User: A phenylalanine near the start of my target, a DUF4258 domain-containing protein, lies on a strand beside a helical face. How does my nanobody meet it?

Target: MEFETRYGPLYVTRHAIERWVQRTGRSELEMLGALSRAWRPSKRQLRRIRQREAGWSPRRILECDHAYFILKNGSIVTVYDKH

Starting nanobody: QVQLQESGGGLVMTGGSLRLSCAVSGRTSSILVYAWFRQAPGKEREFVSGMIWEFGIKYSADSVKDRFTISRDKTKNTVYLQMNSLKPEDTAVYYCAAAKTVRLFELSNWRAYDYWGQGTQVTVSS

Predicted starting complex, target first:
Amino acid sequence: MEFETRYGPLYVTRHAIERWVQRTGRSELEMLGALSRAWRPSKRQLRRIRQREAGWSPRRILECDHAYFILKNGSIVTVYDKH
Amino acid sequence: QVQLQESGGGLVMTGGSLRLSCAVSGRTSSILVYAWFRQAPGKEREFVSGMIWEFGIKYSADSVKDRFTISRDKTKNTVYLQMNSLKPEDTAVYYCAAAKTVRLFELSNWRAYDYWGQGTQVTVSS
């Protein structure tokens, strides 16, 4: 399903929903709430997040209170916790 | 006990615009999503556009996403559908619907919606 956000249209994959629930314990609808309030991490935080991620890829990252959303080609492809 | 009342339907020429309203009343605190569906004669209900109420996040069918815009007014408890660049194939009865709980991959499925208005007719002529 594609959702209109202030970051443009974003497609939310089934995998990203599963990771959100697994890693945050929060509902699918709470994921949309978190996405609507998401922000861009600082350059410092972006370096830490990308070092934690195995392999390199040109990806956008959005941050919320509970997680990072990893974006590729207008899709949220996975979710990382903040631990 | 949620009541939905559509209004704003009518006859409009091809290329015209129309704004539908859905007045919402009753026990609305448990409603998570509102959506517009439409039904042309001899066809099943078709998803048009929807919104996650609390967050104002929108989603639309591909056939209308560049012409139709869902919106809301929280103070009036009202959901809107702005329809621009109307075509004869947009002719249908338009329904407002609401759901208390829905899976994200069921947001376009009319069977997932708990409450329905009675519909408003939109007719687009040449």

Model: That is target F3, touched by the nanobody's I57 and Y59 in CDR2 and L107 in CDR3, numbering sequentially along each chain. All structures and binding effects here are computed, not measured.

User: With that design as the template, what's the binding outcome of K58T, A99L, F105Q and N109D together?

Model: No meaningful shift is predicted. T58 keeps the backbone hydrogen bond to target E4. In CDR3, Q105 trades packing against target T13, R14 and I17 for a hydrogen bond to R14, while positions 99 and 109 make no steady contact. Binder R103 loses its salt bridge to target E28 as V102 gains contacts, so the changes may cancel.

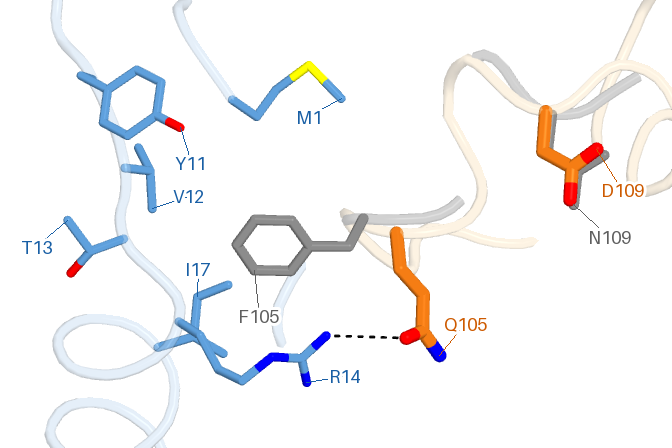
F105Q and N109D near target R14 and I17, with old side chains gray, new ones orange and target residues blue. Here and below, any dashes link polar atoms that lie close in one sampled model; the discussion ignores those that don't recur across predictions.

User: Is the Y59N mutant likely to gain or lose affinity?

Model: Likely to lose it. Tyrosine covers target M1 and F3. Asparagine still reaches F3 and hydrogen-bonds to the target's E2 backbone, but leaves M1, and binder L107 slips off F3. The new bond probably cannot replace a ring on this nonpolar patch.

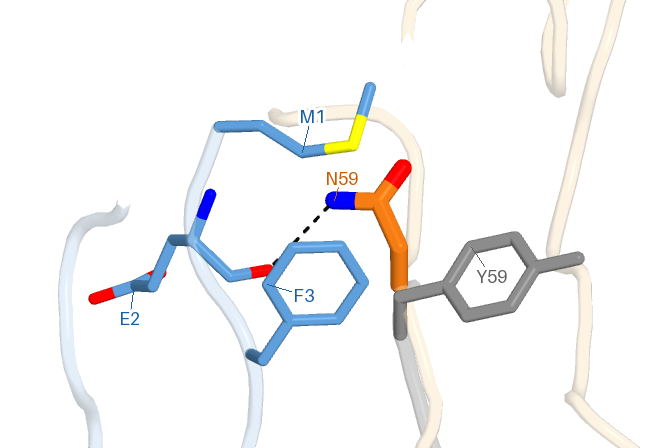
Y59N beside target M1, E2 and F3.

User: Does S108A hold onto the target as well as the template?

Model: Yes, just as well, by prediction. Either side chain only grazes target M1, so the hydroxyl seems dispensable.

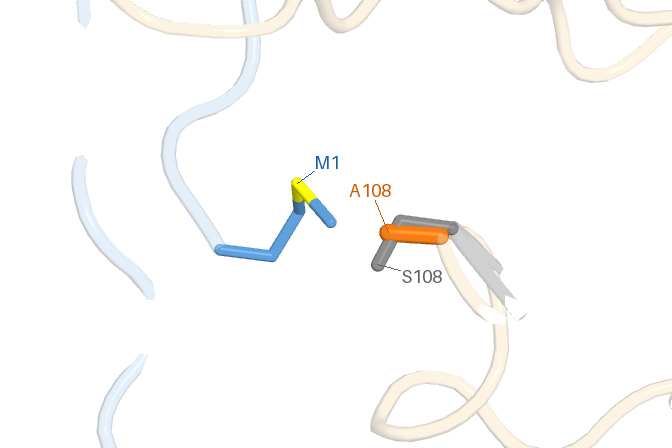
S108A beside target M1.

User: What's your verdict on I52E, R103H, L104A and S108A: help, hindrance or neither?

Model: A large predicted hindrance, with no reliable placement for the mutant. In the template, I52 rests on target L32, and L104 nestles among target I17, E28, L29 and L32. Adding charge and removing bulk there could both hurt, but the effects cannot be separated.

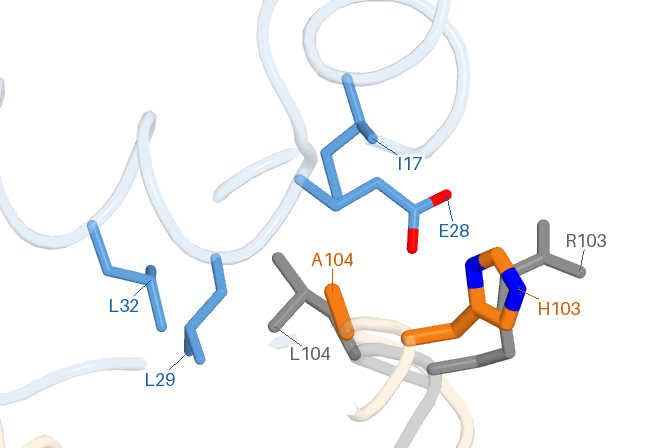
L104A and R103H near target I17, E28, L29 and L32.

User: Give me a call on R103K: keep, cut or indifferent?

Model: Indifferent; predicted binding is flat, so the template stays. Arginine forms a salt bridge with target E28, which lysine hardly reaches. That bridge apparently adds little.

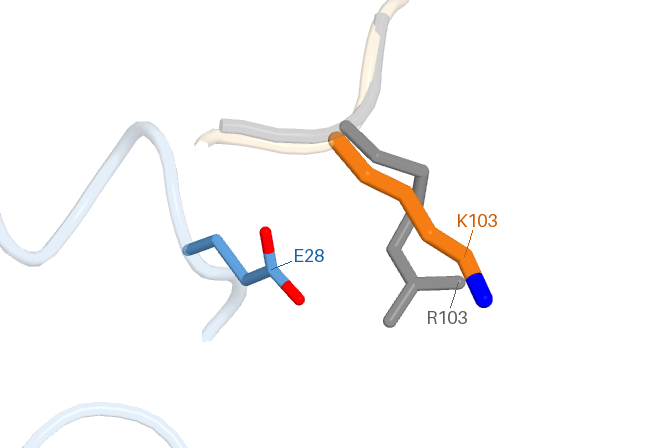
R103K beside target E28.

User: What comes of I57V, Y59W, F105L and L107K?

Model: A large predicted reduction, and the binding position becomes uncertain. Three of these residues contact target F3 in the template. Resizing two and charging the third may spoil that nonpolar cluster, though none can be blamed alone.

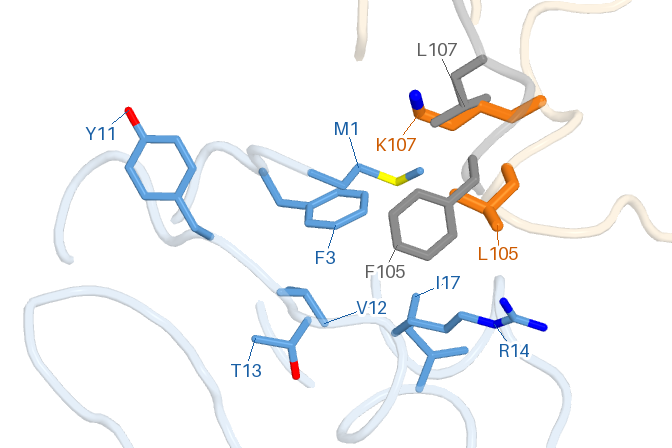
F105L and L107K near target M1, F3, R14 and I17.

User: Would I57Y, Y59V, R103K and F105H gain or lose affinity?

Model: They would likely lose a great deal, and no dependable complex emerges. The template's I57 fits against target F3, L32 and S36, where tyrosine might crowd, while valine lacks Y59's reach toward target M1. Both explanations are tentative.

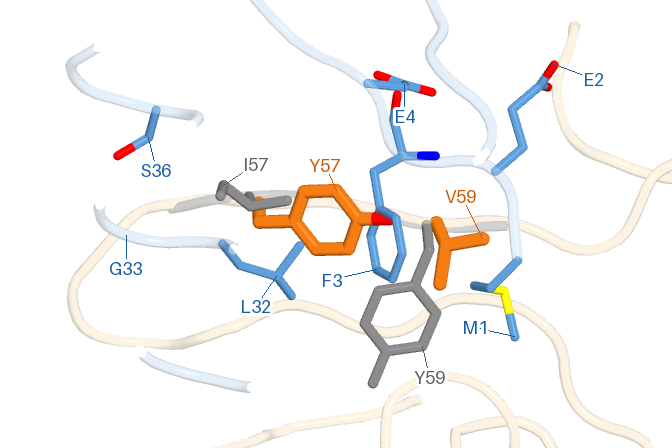
I57Y and Y59V laid onto the template's pose, near target M1, F3, L32 and S36.

User: Does a mutant with F55M, R103K, L104Y and F105Q hold on as well?

Model: No, it is predicted to hold far less well, with no trustworthy pose. R103K is tolerated alone and F105Q in another combination. Suspicion therefore falls on losing the ring over target G33 or, perhaps more plausibly, forcing tyrosine into L104's enclosed spot.

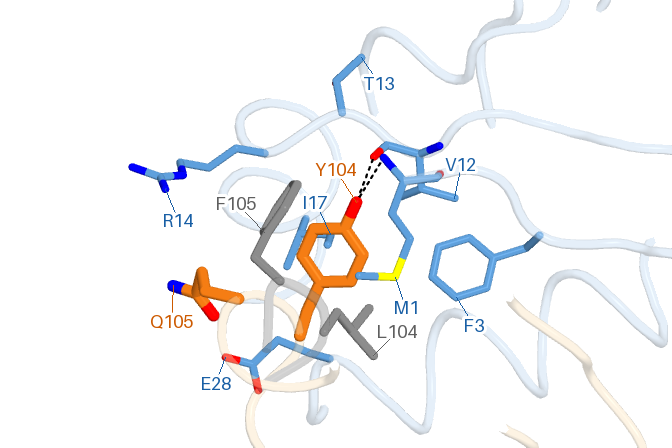
L104Y and F105Q near target F3, R14, I17 and E28.

User: Are L32H, K58R, A99L and F105E a help or a hindrance?

Model: A large predicted help, and this mutant becomes the template. E105 replaces nonpolar packing with a salt bridge to target R14, and R58 adds one to target E4. Binder H32, in CDR1, still touches target L29, while L99 has no steady contact. Binder V102 and L104 gain target L29 and V12 respectively, and R103 loses its bridge. Matching charges may contribute, but no single substitution can take the credit.

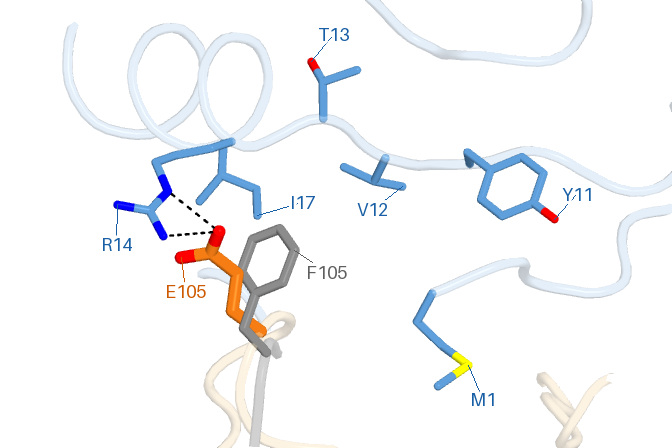
F105E near target T13, R14 and I17.

User: Keep or cut L104I?

Model: Keep; predicted binding improves, making this the template. Isoleucine retains target F3, I17, E28 and L32, plus the backbone hydrogen bond to E28, and exchanges V12 for M1. Binder V102 also picks up target E28. The size is unchanged, so branching nearer the backbone presumably fits this hollow better.

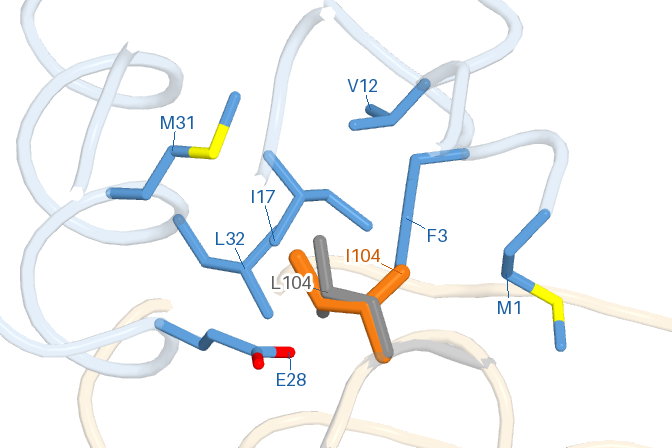
L104I among target M1, F3, V12, I17, E28 and L32.

User: What's the outcome of E105Q?

Model: No meaningful predicted shift, and glutamate stays. Glutamine gives up the salt bridge but lies against target R14 and I17. The charge itself appears optional, which cautions against crediting it for the earlier gain.

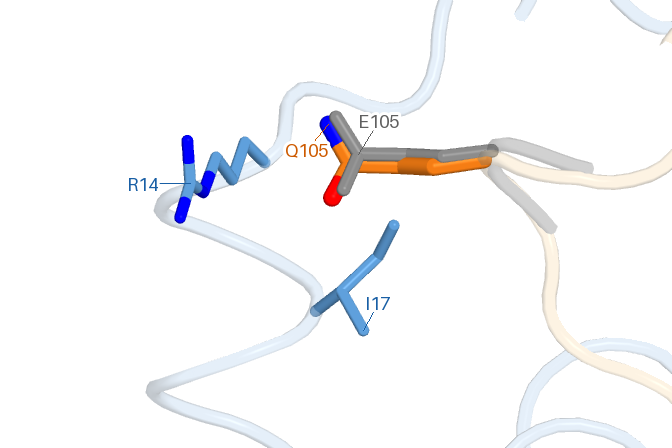
E105Q beside target R14 and I17.

User: Should E54A, R58F, V102M and E105A gain or lose affinity?

Model: They are expected to lose a lot. A105 lets go of target R14, and binder I57 loses target F3 and S36. Those losses may outweigh M102's added contact with target L32. F58 keeps its contacts with target E4, and position 54 has little contact to lose.

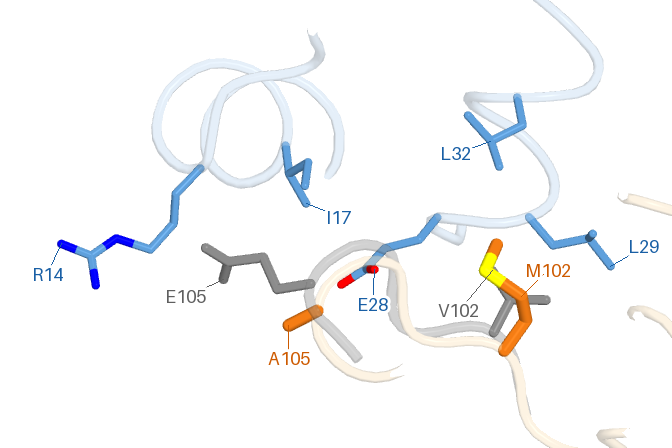
V102M and E105A near target R14, E28, L29 and L32.

User: With E54D, Y59F, R103K and L107H, does it still hold on as well?

Model: No, less well in the prediction. F59 preserves contact with target M1 and F3, and positions 54 and 103 remain marginal. H107, however, only brushes the M1 and F3 that leucine rests against, making it the likeliest cause, though it is not isolated.

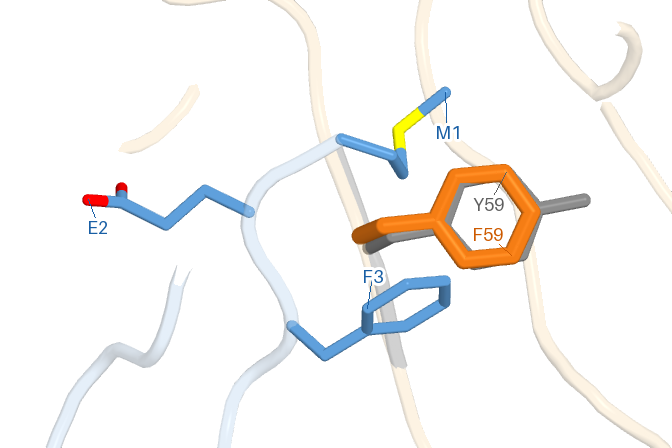
Y59F beside target M1, E2 and F3.

User: Your verdict on F55Q?

Model: Neither help nor hindrance is predicted, so phenylalanine stays. Its ring spans target L29, L32 and G33, whereas glutamine touches only G33. That extra coverage seems to matter little.

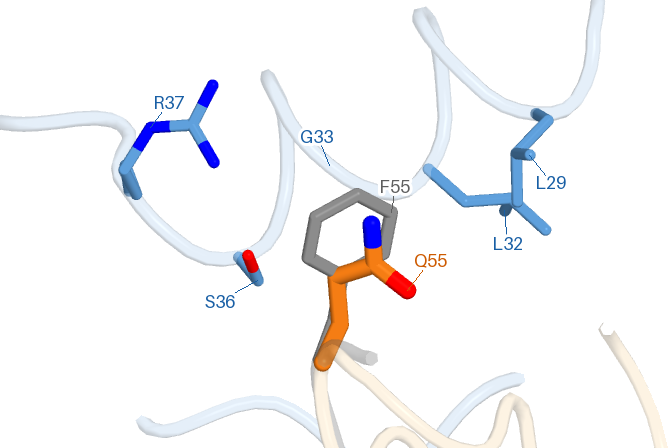
F55Q near target L29, L32 and G33.

User: And your call on R58H?

Model: Cut; predicted binding worsens. Both residues lie against target E4 and keep the backbone hydrogen bond, and binder F55 even gains target S36, so the contacts do not explain the drop. Arginine's charge may suit E4, but its salt bridge is not steady in this template.

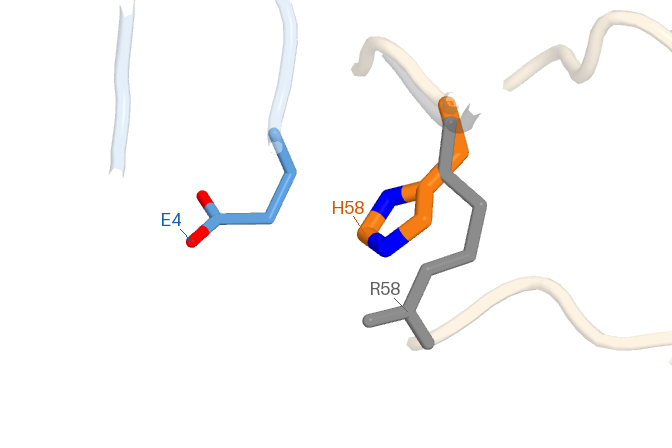
R58H beside target E4.

User: What's the binding outcome of L107Y?

Model: A large predicted reduction. Tyrosine keeps target M1 and F3 and adds L32, but binder V102 loses target E28 and E105 loses its packing on target R14. The bulkier ring may push CDR3 out of place.

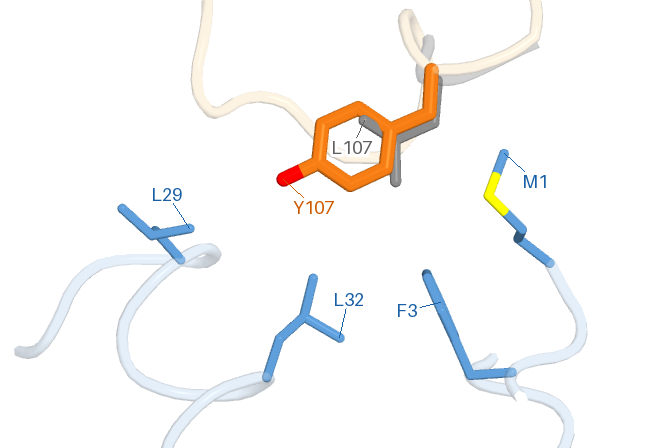
L107Y near target M1, F3, L29 and L32.

User: Which design is best overall?

Model: The one carrying L32H, K58R, A99L, L104I and F105E, which has a confidently modelled interface and is predicted to bind far better than the start.

Final nanobody: QVQLQESGGGLVMTGGSLRLSCAVSGRTSSIHVYAWFRQAPGKEREFVSGMIWEFGIRYSADSVKDRFTISRDKTKNTVYLQMNSLKPEDTAVYYCAALKTVRIEELSNWRAYDYWGQGTQVTVSS

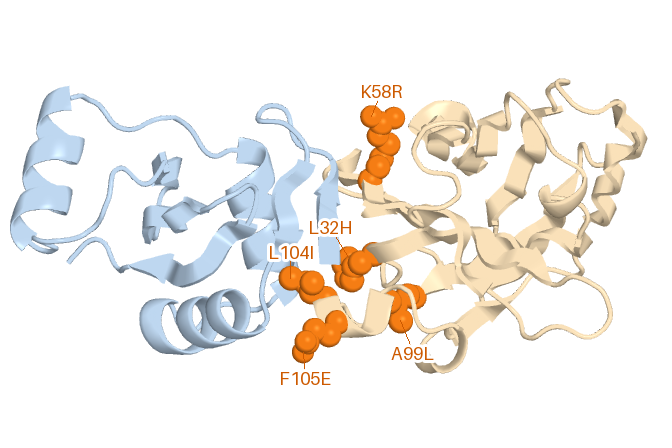
The final complex, with the target pale blue, the binder pale orange and side chains that differ from the start as orange spheres.

User: What does this target want from a binder?

Model: The predictions favor closely fitted nonpolar side chains around target M1, F3, I17 and L32. On the binder, that means isoleucine at 104, leucine at 107 and an aromatic ring at 59, with I52 and I57 retained, though neither is tested alone. They also favor arginine over histidine at 58, beside target E4, and glutamate or glutamine at 105, against target R14. Positions 55, 103 and 108 tolerate the single substitutions tried.

They disfavor a ring at 107 and a small polar residue at 59. Less certainly, they argue against resizing 104, shortening 105 to alanine or placing charge in the nonpolar cluster.